Client: The target is a putative integron gene cassette protein from bacteria: MPAVSVQITRYVDDHFPGFVECVIVDALGATHTFVEKVPVVSAESLSAASTYPCSGEIECEICREWQDAEGLAFSNVRIESPWGVESTSGEAEFTVSSSQLRHAGPCV

The starting nanobody, numbered sequentially, is: EVQLVESGGGLVQAGGSLRLFCAASGFIEDDAYSAWLRQAPGKRREWVALIDPDGRIDYADSVKDRFTISRDNAKNTVSLQMNSLKPEDTAIYFCARIFEDLTVLWGQGTQVTVSS

Predicted complex (target, then binder):
């Protein structure tokens, strides 16, 4: 399952399983903010005592990929699949640099 | 490849009950969150219930007091008891297992339809 990189900026609620604020910076440099359960964005157990900012990722669907005239790769992603995630402004589809994506690798 | 298989869905009248089951086709590591999510036609997938290996549980407000998630560690299965069903509970229900490395196994989903 592909995933887009996020920066986890702060811990916001310790109601099980814990909630954090995180951000995606899109290809135009705009910041999109999310509040999510820790297991959606982090492999680490996070708490109010953890160090922020830290790195995370959200699983997503890659809808489209292309390169610009200079050869820079871009992707349109939909983060509402599989978790039903949307930004605090209600957006779930973004154009990002393809360098922000982790594609699922083969298992050997 | 290990797969999750949901069962127990179907058609039920409002006020009725169903029990969903989620089983793995093979070995699954310990220390995973288990969850149920659901998706109604034309809507975003939403959390229903979450349980961890220590037995901590979270429910969506819309199902609290009506639904019960449970985990059988010996059989490595997860179930969702659904009581007092409403037409608004009509959806495809998905089982998910979340591992420490953010690997997630998803089931194919089981349809629950609640008629008025």

Consultant: Every structure and change in binding described here is computed rather than measured.

Client: The binder's Asp52, in CDR2, lies against target Phe16. Should I expect glutamate in place of Asp52 to boost binding?

Consultant: No, expect a steep decline, with no reliable pose predicted. The charge is unchanged, so the extra length may be hard to fit beside Phe16.

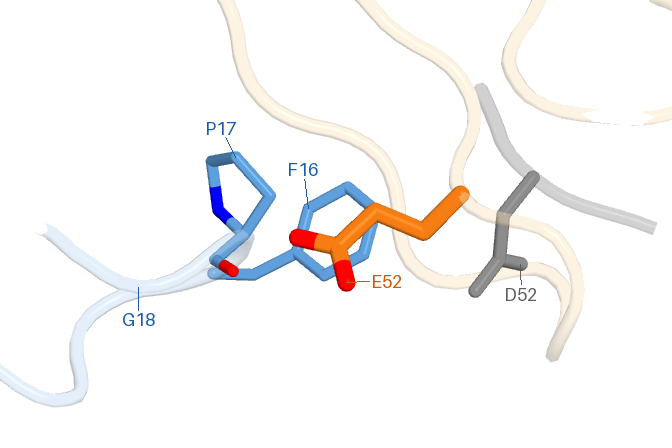
Glutamate in place of Asp52 near Phe16, Pro17 and Gly18, with the old side chain gray, the new one orange and target residues blue. Throughout, dashed lines are the polar contacts of just the one model drawn; the text goes by what most predictions agree on, which may be fewer bonds.

Client: CDR3's Ile98 touches target Pro39 and Trp83. Suppose valine were in place of Ile98. Would this become a poorer binder?

Consultant: Yes, a poorer one, by prediction. Valine keeps Trp83 but loses Pro39, and binder Tyr33 loses target Pro17. One carbon shorter, it seems unable to span this hydrophobic patch.

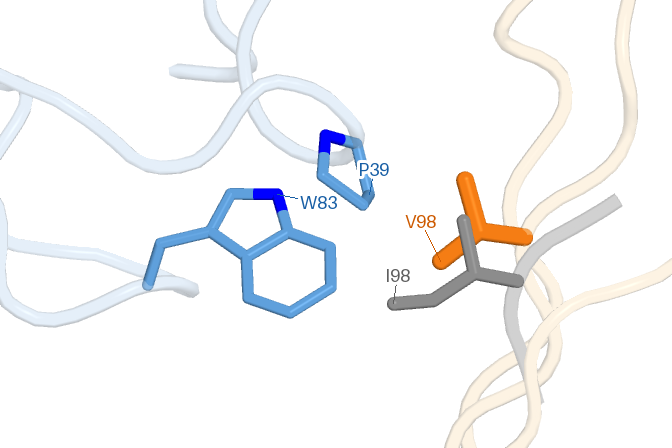
Valine in place of Ile98, with target Pro39 and Trp83.

Client: Binder Leu50 contacts target Phe16 and Pro17, Asp58 hydrogen-bonds to His15 and touches Phe16, and Leu102 meets Ser42, Ala43 and Glu57. Say what isoleucine in place of Leu50, leucine in place of Asp58 and phenylalanine in place of Leu102 do to the interaction.

Consultant: They are predicted to loosen it greatly, leaving no trustworthy pose. Leucine cannot make Asp58's hydrogen bond, but the blame could lie with any of the three.

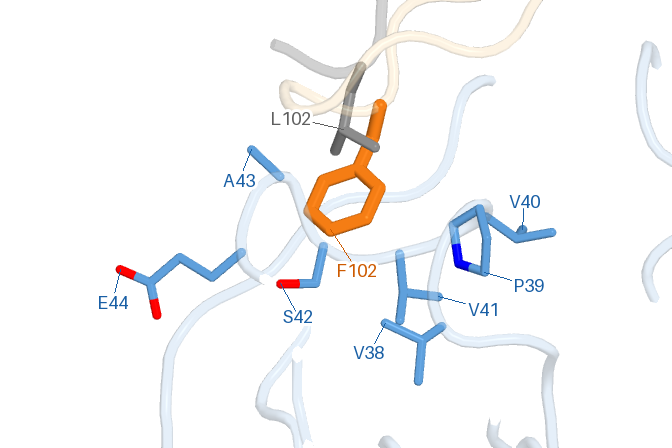
Phenylalanine in place of Leu102, beside target residues Val38 to Glu44.

Client: CDR2's Arg56 rests on target Phe16. Should I expect asparagine in place of Arg56 to boost binding?

Consultant: No, expect essentially no change. Asparagine also reaches Phe16, suggesting that arginine's length and charge are dispensable. The parent stays.

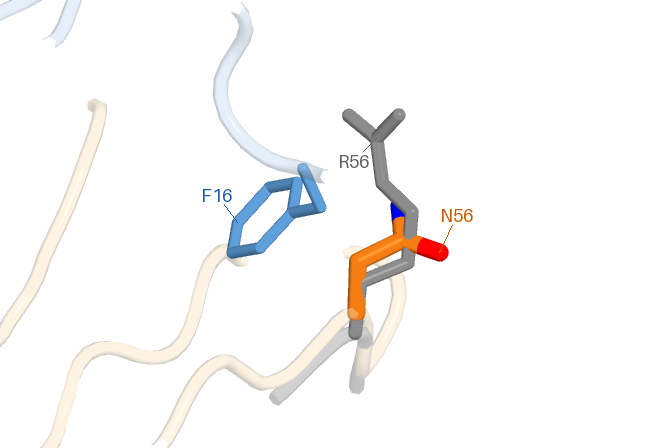
Asparagine in place of Arg56, with target Phe16.

Client: Suppose valine were in place of Leu50, the binder residue against target Phe16 and Pro17. Would this become a poorer binder?

Consultant: Yes, a much poorer one in the prediction, without a dependable pose. Valine is shorter and, like the isoleucine earlier, branches near the backbone, so leucine's shape may matter here.

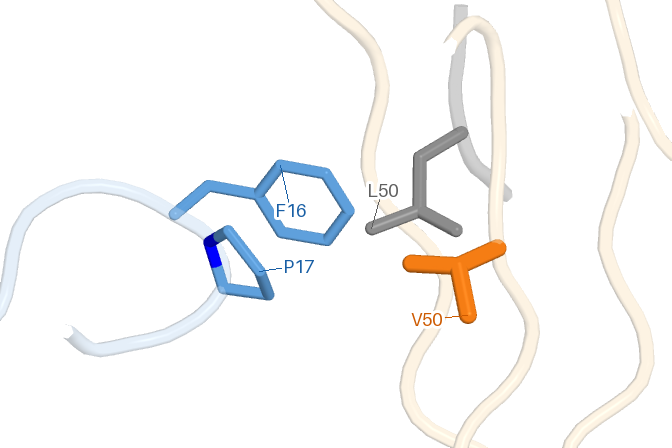
Valine in place of Leu50, with target Phe16 and Pro17.

Client: Say what tryptophan in place of Asp58 does, given that this binder aspartate bonds to target His15 and touches Phe16.

Consultant: Nothing notable; the modelled interaction holds, and the parent stays. Tryptophan gives up the hydrogen bond but covers target Phe16, Pro17 and Lys37, while binder Tyr33 loses Pro17. The broader packing probably offsets the losses.

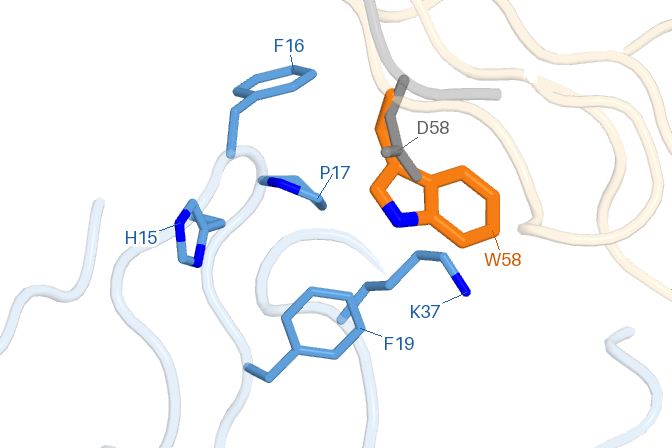
Tryptophan in place of Asp58, with target His15, Phe16, Pro17 and Lys37.

Client: CDR1's Tyr33 contacts target Phe16, Pro17 and Pro39. Arg56 and Asp58 share Phe16, and Asp58 bonds to His15. Should I expect serine in place of Tyr33, isoleucine in place of Arg56 and asparagine in place of Asp58 to boost binding?

Consultant: No, expect a large decline and no credible pose. Removing the aromatic ring is a plausible cause, though this variant cannot separate the three.

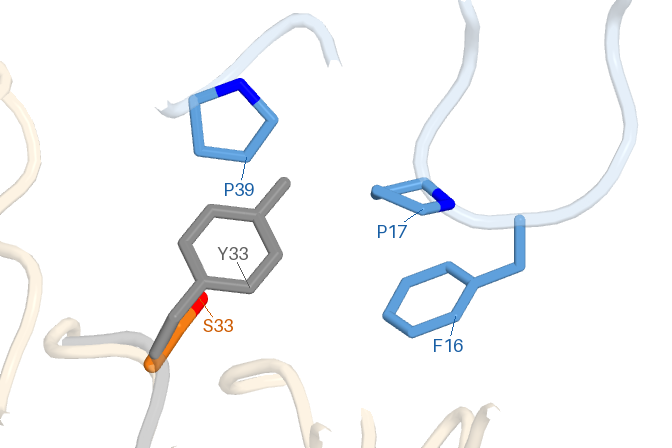
Serine in place of Tyr33, with target Phe16, Pro17 and Pro39.

Client: Binder Ile57 grazes target Phe16, Asp58 contacts His15 and Phe16, and Asp101 brushes Ala43. Suppose we had threonine in place of Ile57, phenylalanine in place of Asp58 and tyrosine in place of Asp101. Would this become a poorer binder?

Consultant: Yes, a far poorer one is predicted, with no settled pose. Tryptophan was tolerated at 58, so bulk there is no obvious explanation, and the cause remains open.

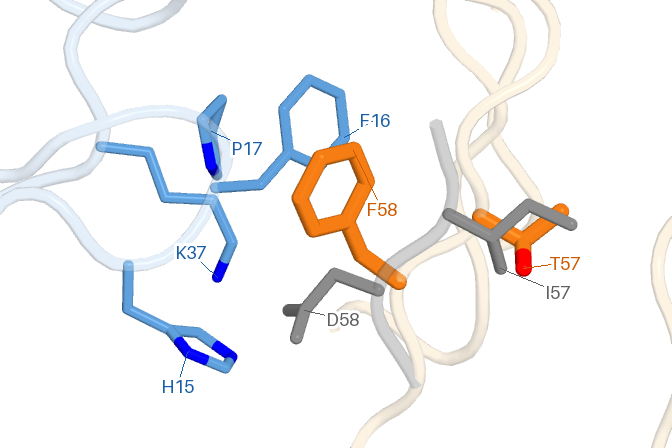
Phenylalanine in place of Asp58 and threonine in place of Ile57, with target His15, Phe16, Pro17 and Lys37.

Client: CDR3's Leu102 lies along target Ser42, Ala43 and Glu57. Say what lysine in place of Leu102 does to the interaction.

Consultant: It tightens the predicted interaction, and this variant becomes the parent. Lysine keeps those contacts and adds target Val41, a hydrogen bond to the Val40 backbone and a salt bridge with Glu59. Its carbon chain apparently packs like leucine while its positive tip suits the acidic surroundings.

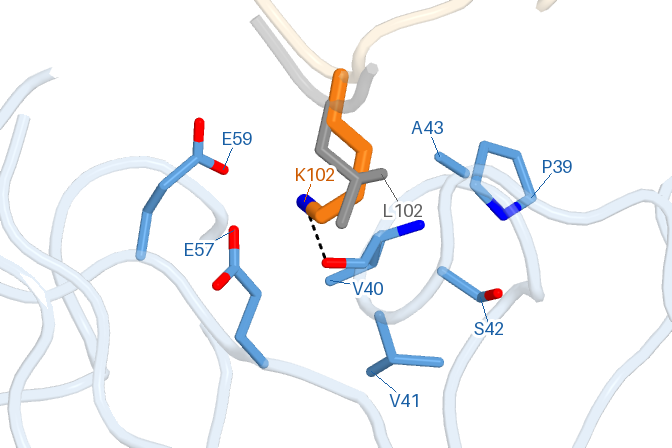
Lysine in place of Leu102, with target Val40 to Ala43, Glu57 and Glu59.

Client: In this parent, CDR3's Val104 touches target Trp83. Should I expect serine in place of Val104 to boost binding?

Consultant: Yes, a boost is likely, and the serine carries forward. It retains Trp83 and hydrogen-bonds to target Glu59 through both backbone and side chain, while binder Ala96 gains contact with Trp83. A small hydroxyl probably suits the carboxylate better than a methyl does.

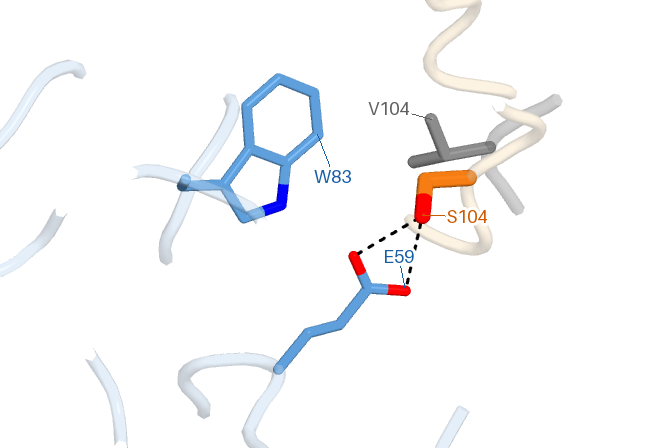
Serine in place of Val104, with target Glu59 and Trp83.

Client: CDR1's Ala32 has no lasting target contact. Suppose asparagine were in place of Ala32. Would this become a poorer binder?

Consultant: No, it is predicted to be about as good as before. Asparagine makes no persistent contact either, which likely explains the indifference. The parent is kept.

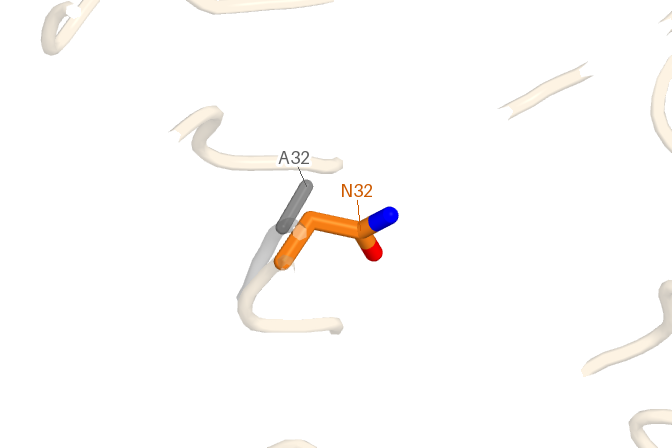
Asparagine in place of Ala32, with no target residue close enough to draw.

Client: Binder Asp58 currently rests on target Phe16. Say what lysine in place of Asp58 does to the interaction.

Consultant: It loosens the predicted interaction severely, and no convincing pose emerges. A positive charge may be unwelcome near target His15 and Lys37.

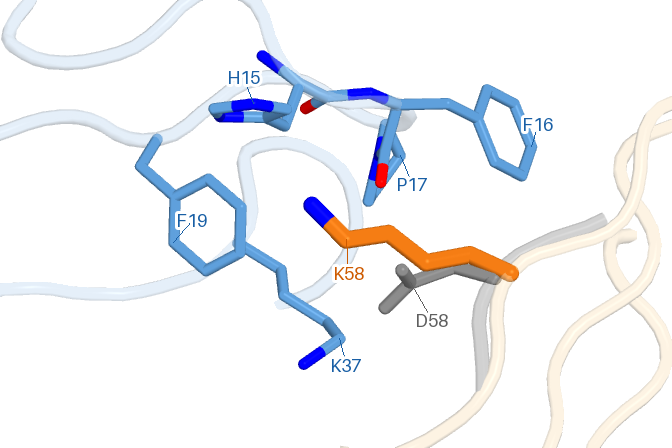
Lysine in place of Asp58, with target His15, Phe16 and Lys37.

Client: Binder Asp52 and Arg56 touch target Phe16, and Ile57 skims it. Should I expect histidine in place of Asp52, glutamine in place of Arg56 and aspartate in place of Ile57 to boost binding?

Consultant: No, expect a sharp decline. The pose shifts: His52 hydrogen-bonds to target Ser45, and the other two make no stable contact. Binder Tyr33 moves from Phe16 to Ala43 and Glu44, and framework Leu37 and Arg44 lose target Trp83 and Glu80. Together, the substitutions seem to unseat CDR2 from Phe16.

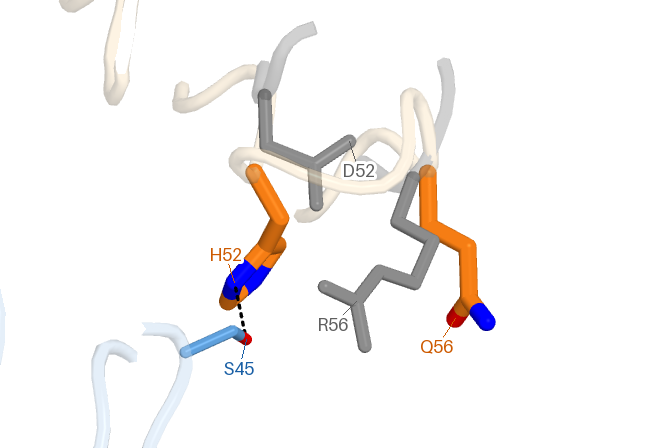
Histidine in place of Asp52 and glutamine in place of Arg56, with target Ser45 and the old binder laid onto the new pose.

Client: Binder Asp52 and Asp58 contact target Phe16, while Lys102 bonds to the Val40 backbone and touches Val40 through Ala43 and Glu57. Suppose we had glutamine in place of Asp52, serine in place of Asp58 and glutamate in place of Lys102. Would this become a poorer binder?

Consultant: Yes, a much poorer one, with no reliable pose computed. Glu102 could repel target Glu57 and Glu59, although either CDR2 substitution may also contribute.

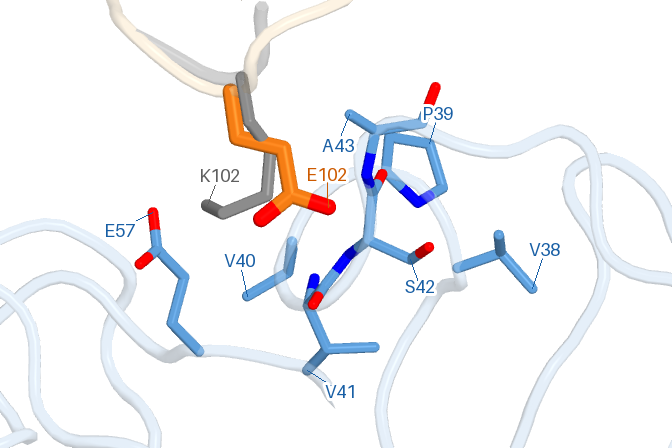
Glutamate in place of Lys102, with target Val38 to Ala43 and Glu57.

Client: Binder Ser34 and Pro53 make no regular target contact, and Ile57 just brushes target Phe16. Say what glycine in place of Ser34, alanine in place of Pro53 and threonine in place of Ile57 do to the interaction.

Consultant: They tighten it in the prediction, and all three enter the parent. Gly34 and Ala53 stay off the target, Thr57 still only grazes Phe16, and binder Tyr33 loses Phe16. The contacts don't explain the gain, and no single substitution can be credited.

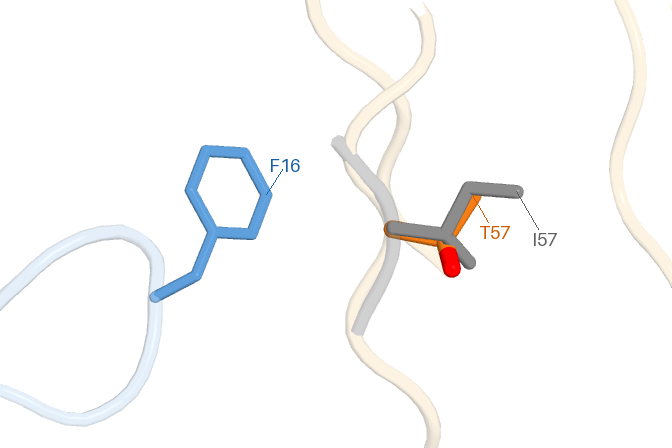
Threonine in place of Ile57, with target Phe16.

Client: Binder Ser104 hydrogen-bonds twice to target Glu59 and touches Trp83. Should I expect lysine in place of Ser104 to boost binding?

Consultant: No, expect a large decline. Lysine touches both residues but forms neither hydrogen bond, nor a salt bridge. Binder Lys102 also loses target Val40 and Val41, and added contacts from binder Tyr33 and Arg45 don't compensate. The long side chain probably crowds this spot.

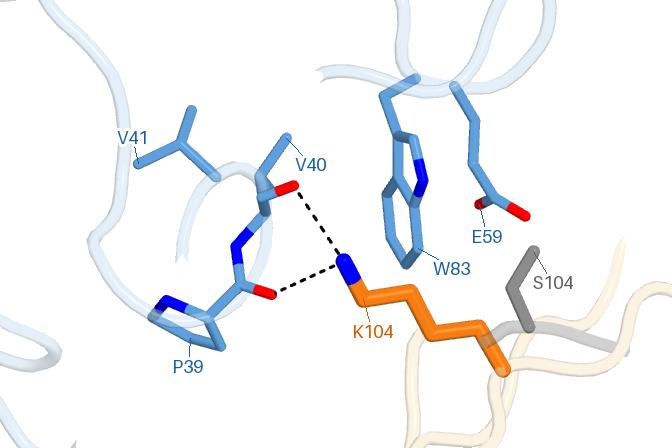
Lysine in place of Ser104, with target Val40, Val41, Glu59 and Trp83.

Client: In the present parent, Asp58 bonds to target His15 and touches Phe16. Suppose threonine were in place of Asp58. Would this become a poorer binder?

Consultant: Yes, a poorer one is predicted. Threonine keeps Phe16 but loses the His15 bond, and binder Leu50 loses target Lys37. Unlike tryptophan, it seems to offer no extra packing in return.

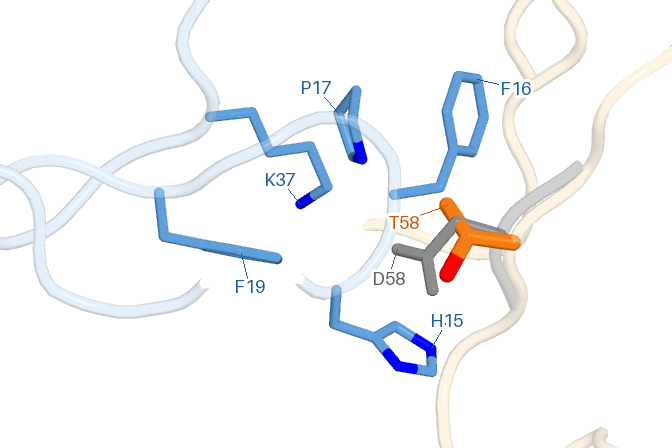
Threonine in place of Asp58, with target His15, Phe16 and Lys37.

Client: Which design comes out best?

Consultant: The one carrying Gly34, Ala53, Thr57, Lys102 and Ser104, predicted to bind far better than the start: EVQLVESGGGLVQAGGSLRLFCAASGFIEDDAYGAWLRQAPGKRREWVALIDADGRTDYADSVKDRFTISRDNAKNTVSLQMNSLKPEDTAIYFCARIFEDKTSLWGQGTQVTVSS

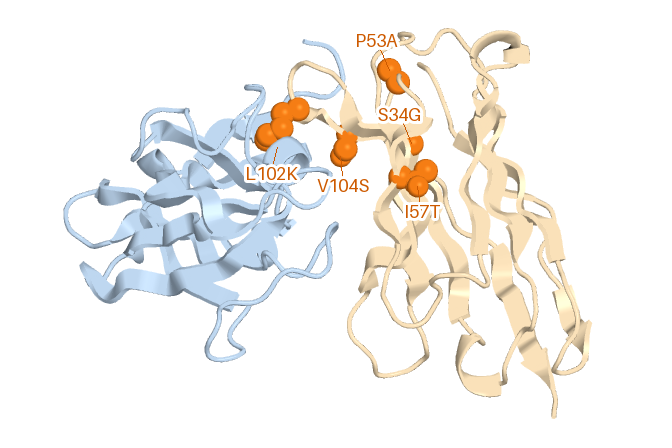
The final complex, target pale blue and binder pale orange, with side chains that differ from the start as orange spheres.

Client: What does this target want from a binder?

Consultant: The predictions favor hydrophobic cover for target Trp83 and Pro39. Binder Ile98 spans both, Tyr33 meets Pro39, and framework Leu37, Trp47 and Trp106 surround Trp83. Framework Arg44 pairs with target Glu86, and Arg45 bonds to the Pro82 backbone, though no variant tests these framework residues.

Around target His15 and Phe16, they favor leucine at binder position 50 and short, acidic aspartates at 52 and 58, while tolerating asparagine at 56 or tryptophan at 58. Near target Glu57 and Glu59, they favor a long, positive side chain at 102 and a small hydrogen-bonding one at 104. Gly34, Ala53 and Thr57 are supported only as a set.

They argue against shortening Leu50 or Ile98, lengthening Asp52, and putting lysine or threonine at 58. Lysine at 104 is also disfavored: an opposite charge nearby seems to help only when the side chain fits.